How does a binder hold on to a surface crowded with negative charge? This site on the bacterial UPF0367 protein DO97_17020 set an acid-rich helix beside strands bearing an arginine and leucines, so a partner had to accommodate both charged and nonpolar groups.

Target sequence: MFIIDLTLKNNPLALSVQRKTAEDAETIYQEILTAMESGTPTLLALTCEFQTGKRLSVRSSEIAAVQVSEKSSTAAASGRPPGFFAIAQ

Starting binder, a nanobody: EVQLVESGGGLVQAGGSLGLSCSASGLTIGGKLLGWYRQAPGKQREFVARILGSGSTKYADTVKGRFTISRDNAKNTVYLQMNSLKPEDTAVYYCSSKTENLEEYWGQGTLVTVSS

Structure prediction before any mutation:
Amino acid sequence: MFIIDLTLKNNPLALSVQRKTAEDAETIYQEILTAMESGTPTLLALTCEFQTGKRLSVRSSEIAAVQVSEKSSTAAASGRPPGFFAIAQ
Amino acid sequence: EVQLVESGGGLVQAGGSLGLSCSASGLTIGGKLLGWYRQAPGKQREFVARILGSGSTKYADTVKGRFTISRDNAKNTVYLQMNSLKPEDTAVYYCSSKTENLEEYWGQGTLVTVSS
């Protein structure tokens, strides 16, 4: 799974949404970059594929940084028993 | 209203070339995932090529080296250049777009026929 993290200017609140595929995560990342580069603030409204009903809205002018990262699922993706992998991390 | 409209299909001899275009309206394609798919009679629709907002491309093995996907964000248009065409490339070609919130849009398709 892929996590899109946002940090805000002068606000410690961390915001995130998740996507199942790298291509869908890249699409969010590119849209956020476009909005941050724009001279006109917009309201970005995003949803999360792993938390049904989660809604994230942020003014583009308030975003300090955006990051995409991949997290492997537990045992099924890594081939490890769930308990062992969770303990090792 | 979002519309994707393919054009450029037609009849071409094997070994020839053909360029397809897909014009978008009601949707700005910048940043979006754009793709081409095709469906031959009696077969399932199959992936041909896609281009990410970053410009990164991917191709089906059956077309790699012969087809080139590109985008022109200023014209709101995505292209598929098809070279060294084979009879097995005969299909209806569809363009598609996927948004940052997973909305999928499809064109109505354009027919490409490659004669031997």

Residues are numbered sequentially along each chain, not by an antibody scheme. All structures and binding effects here came from prediction, not from experiment.

At the start, binder K32, R50 and K98 formed salt bridges with target E31, E23 and D24, respectively, while the binder's CDR3 loop reached the strands. Each trial made a swap in the reference, the best design up to that point.

## Trial 1: G30D

Binder G30, in CDR1, only grazed target E31. With aspartate there, the design ranked lower than the reference. No reliable bound structure emerged, though an added acid may have been unwelcome near an acidic helix.

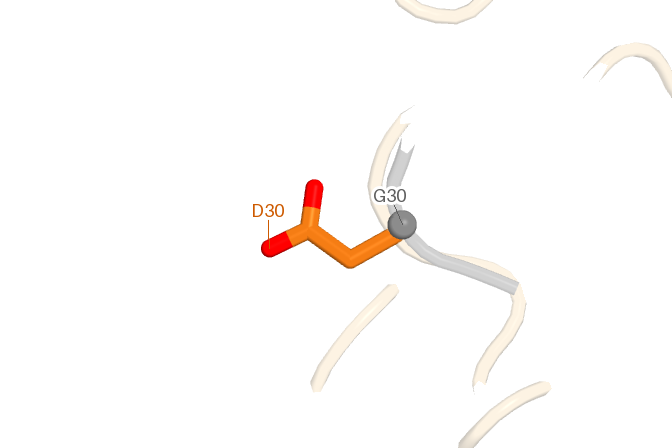
G30D overlaid on the reference pose, with no target residue near enough to draw; close-ups show the old side chain in gray, the new in orange and target residues in blue. Only one of the repeated predictions is pictured each time, with dashes for its possible hydrogen bonds; the discussion ignores those that don't recur across predictions.

## Trial 2: G30N

The same glycine, at the fringe of target E31, became asparagine. Predicted binding was reduced, and the binder's placement was uncertain. Since asparagine is neutral, charge alone could not explain both results at this position.

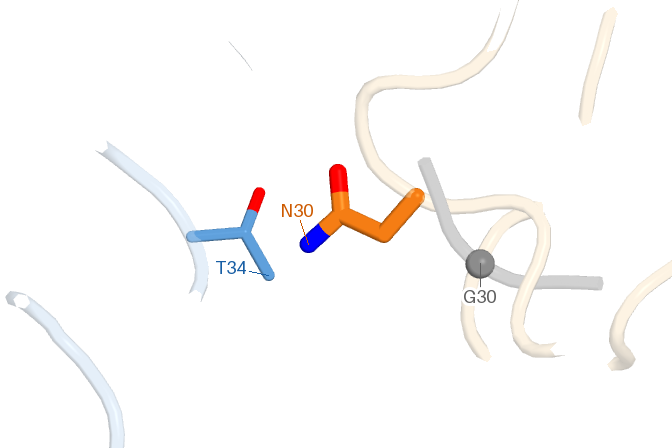
G30N with target T34.

## Trial 3: S54T

Binder S54, in CDR2, lay in faint contact with target E26 and Q30. Threonine was predicted to impair binding. There was no dependable pose to inspect, but branching so near the backbone may have fitted poorly.

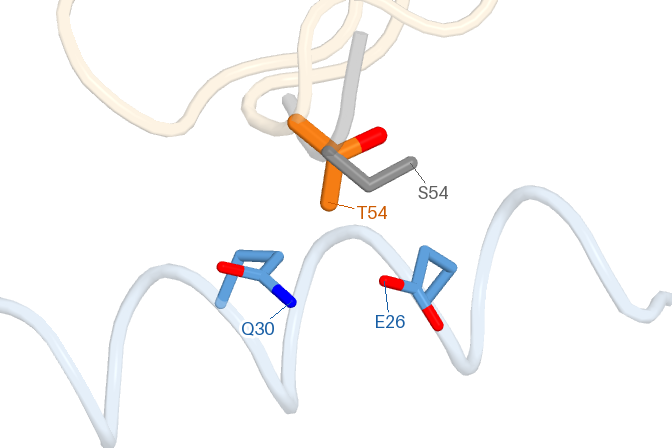
S54T with target E26 and Q30.

## Trial 4: K58R

Binder K58, also in CDR2, brushed target E23. The arginine variant ranked lower and could not be placed with confidence. The positive charge had been preserved, and the contacts offered no explanation.

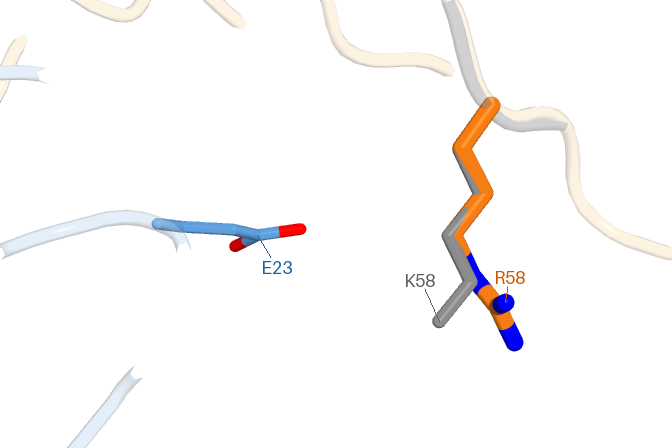
K58R overlaid on the reference pose, with target E23.

## Trial 5: N101D

In CDR3, binder N101 hydrogen-bonded to target R19 and the backbone of target A45. Aspartate reduced predicted binding, leaving no trustworthy pose. Asparagine's amide can both donate and accept hydrogen bonds, whereas a carboxylate only accepts, so a needed donor may have been lost.

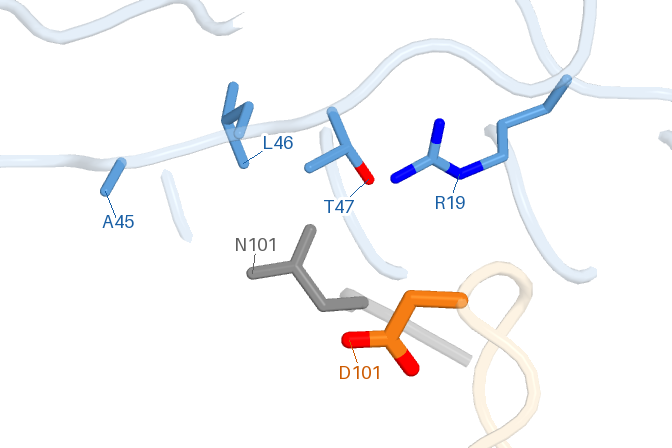
N101D overlaid on the reference pose, with target R19, A45, L46 and T47.

## Trial 6: S54E

Glutamate replaced the binder serine that skimmed target E26 and Q30. This design ranked below the reference. Its binding mode was unresolved, but repulsion from target E26 was a plausible cause.

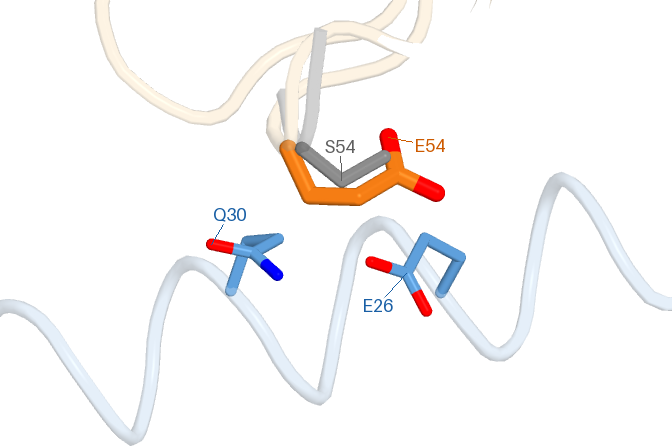
S54E overlaid on the reference pose, with target E26 and Q30.

## Trial 7: L52I

Binder L52, in CDR2, rested against target E23 and E26. Its isomer isoleucine was predicted to impair binding and gave no convincing complex. With size and hydrophobicity nearly constant, the position of the branch probably mattered.

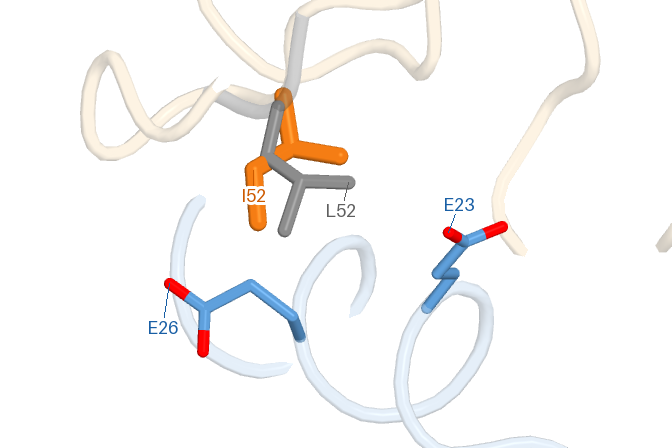
L52I overlaid on the reference pose, with target E23 and E26.

## Trial 8: L102V

Binder L102, in CDR3, nestled against target R19, D24 and E49. Predicted binding fell with valine. The pose was uncertain, but the shorter side chain may have been unable to fill the same space.

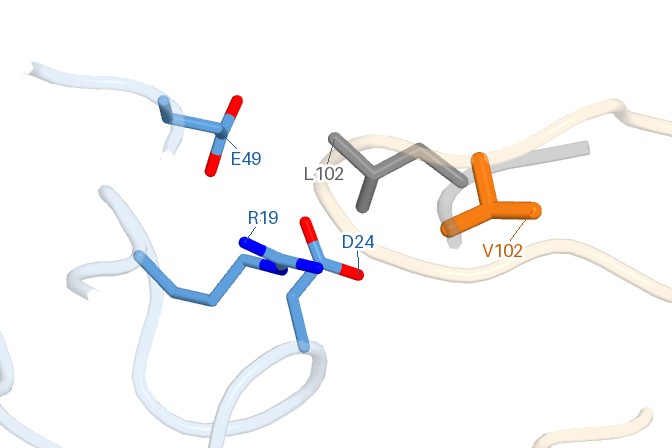
L102V overlaid on the reference pose, with target R19, D24 and E49.

## Trial 9: L102R

Arginine next replaced the leucine lying among target R19, D24 and E49. The variant ranked lower, with no reliable placement. Any attraction to the acids may have been outweighed by poor fit or by repulsion from target R19.

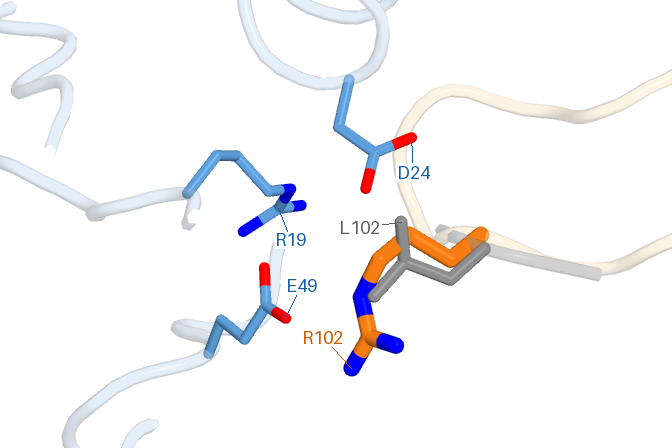
L102R with target R19, D24 and E49.

## Trial 10: G31A

Binder G31, in CDR1, made only glancing contact with target T27, Q30 and E31. Alanine improved predicted binding, and this design became the reference. A31 packed against target Q30 and E31, and both it and binder K32 gained backbone hydrogen bonds to target E31. The methyl group probably filled a small gap and steadied the loop.

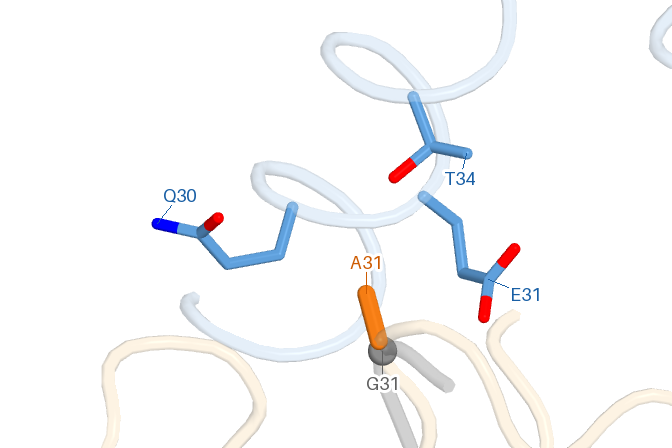
G31A with target Q30, E31 and T34.

## Trial 11: L33H

Binder L33, in CDR1, lightly touched target D24 and T27. With histidine, the design ranked far lower and had no credible pose. Such slight contacts did not explain the loss; the leucine may have supported the binder's own loops.

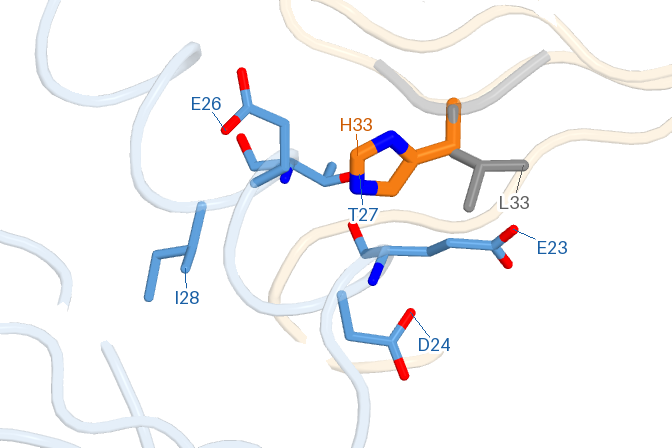
L33H overlaid on the reference pose, with target E23, D24, E26, T27 and I28.

## Trial 12: A31L

Binder A31 sat against target Q30 and E31, with a backbone hydrogen bond to the latter. Leucine was predicted to impair binding severely. No firm pose resulted, and a likely reading was that the space suited a methyl group but not a bulky side chain.

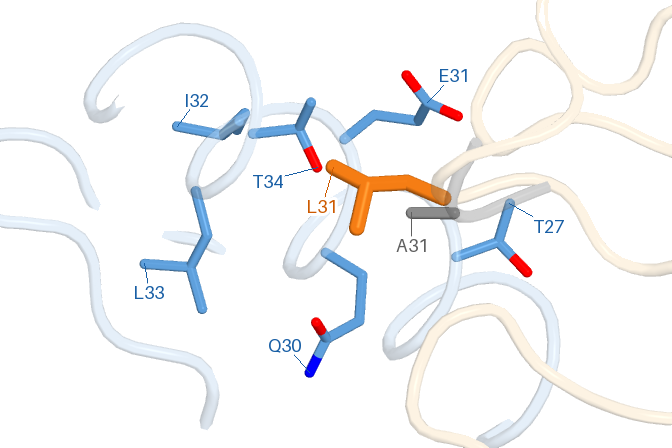
A31L overlaid on the reference pose, with target T27, Q30, E31, I32, L33 and T34.

## Trial 13: E100M

Binder E100, in CDR3, made a backbone hydrogen bond to target R19 and packed against target I28 and E31, bringing like charges close together. Methionine greatly improved predicted binding and joined A31 in the reference. M100 kept the backbone bond and the packing, and also contacted target T27, L44 and L46. The swap probably helped in two ways, removing repulsion and laying a flexible nonpolar chain against hydrophobic residues of both helix and strand.

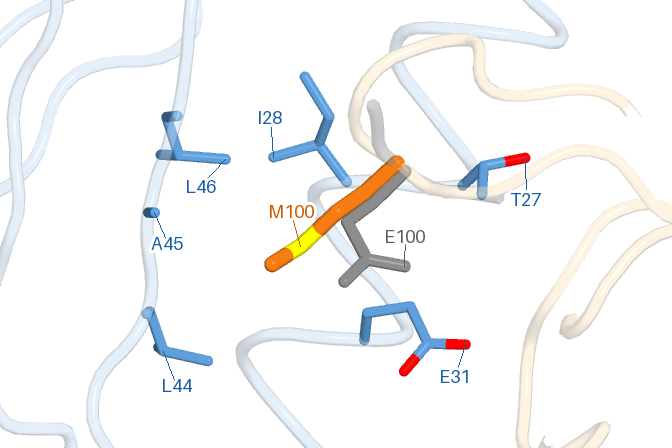
E100M with target T27, I28, E31, L44, A45 and L46.

## Trial 14: G30I

Binder G30, still at the margin of target E31, became isoleucine. Predicted binding was essentially unchanged, so the reference kept glycine. I30 packed against target T34 and binder M100 gained a backbone hydrogen bond to target E31, but binder A31 and K32 lost theirs. The gains and losses apparently canceled. Glycine was therefore not indispensable, at least in this later background.

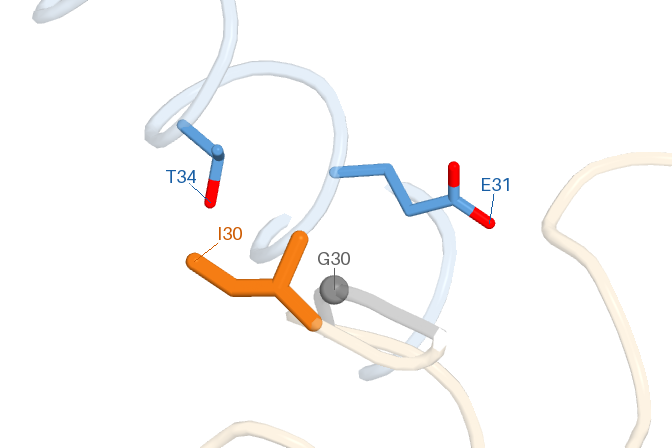
G30I with target E31 and T34.

## Trial 15: K32L

Binder K32, in CDR1, held target E31 through a salt bridge and a backbone hydrogen bond. Leucine sharply reduced predicted binding. L32 merely leaned on target E31, both of those bonds were gone, and binder A31 lost its backbone bond too. Added packing between binder L52 and target E26 did not compensate, suggesting that the charge pair had anchored CDR1.

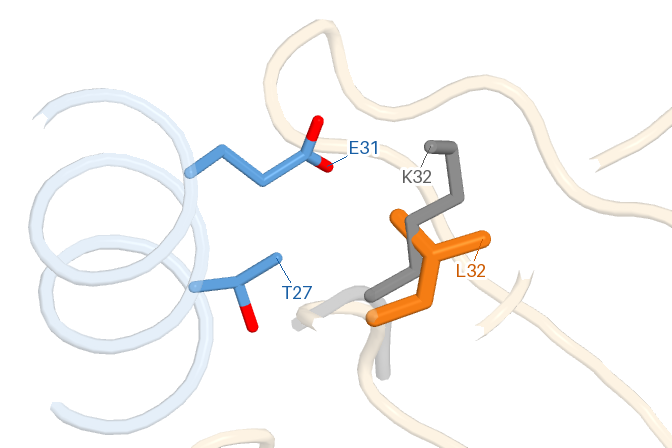
K32L with target T27 and E31.

## Trial 16: L102Y

Tyrosine took the place of the binder leucine packed against target R19, D24 and E49. The design ranked far below the reference, without a dependable pose. Taken with valine and arginine, this suggested a space that fitted leucine's size and shape closely.

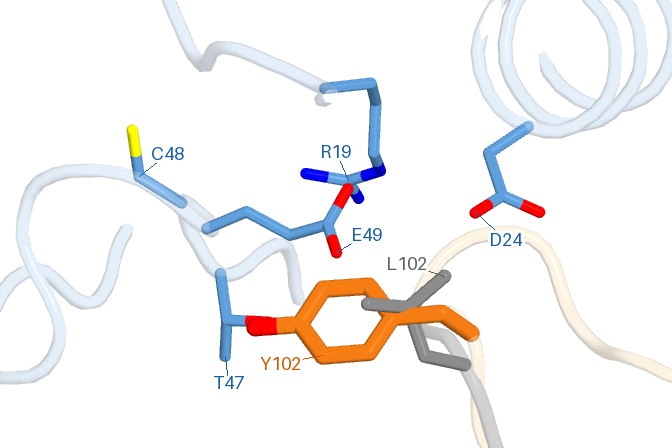
L102Y with target R19, D24, T47, C48 and E49.

## Trial 17: S54N

Binder S54, only just in contact with target E26 and Q30, became asparagine. Predicted binding improved, and the swap was kept. N54 hydrogen-bonded to target E26 and packed against both residues, while binder L52 gained packing on target E26. The amide probably supplied a donor with enough reach, without threonine's early branch or glutamate's charge.

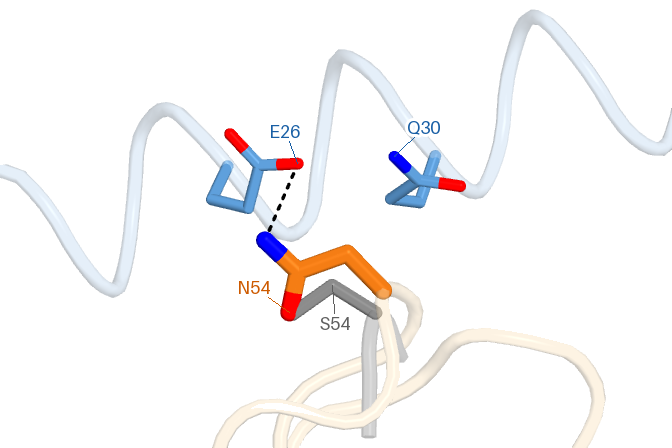
S54N with target E26 and Q30.

## The final design

The best design overall carried G31A+E100M+S54N. It ranked far higher than the start, although its predicted interface was only moderately confident.

Final sequence: EVQLVESGGGLVQAGGSLGLSCSASGLTIGAKLLGWYRQAPGKQREFVARILGNGSTKYADTVKGRFTISRDNAKNTVYLQMNSLKPEDTAVYYCSSKTMNLEEYWGQGTLVTVSS

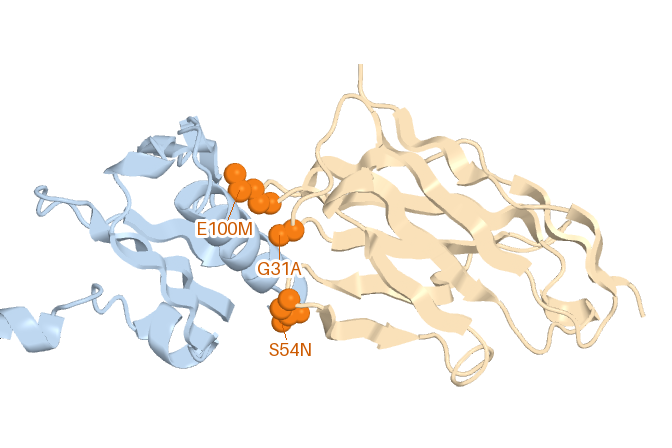
The whole final complex, with the target in pale blue, the binder in pale orange and side chains that differ from the start as orange spheres.

## What the target wanted

Along the acidic helix, the predictions favored a positive charge at binder position 32 to pair with target E31. Binder R50 and K98 likewise paired with target E23 and D24, though neither was varied. Shape also counted on this face, where the preferred binder residues were a small alanine at 31, leucine at 33 and 52, and a neutral hydrogen-bond donor, asparagine, at 54.

Toward the strands, the predictions favored nonpolar methionine at binder position 100, where it reached target I28, L44 and L46. They favored an amide at 101, which in the final model bonded to target R19, A45 and T47, and leucine at 102.

The choices to avoid, by these predictions, were acids at binder positions 30, 54, 100 and 101, bulk at 31, loss of the charge at 32, and even conservative swaps such as L52I, S54T, K58R and L102V.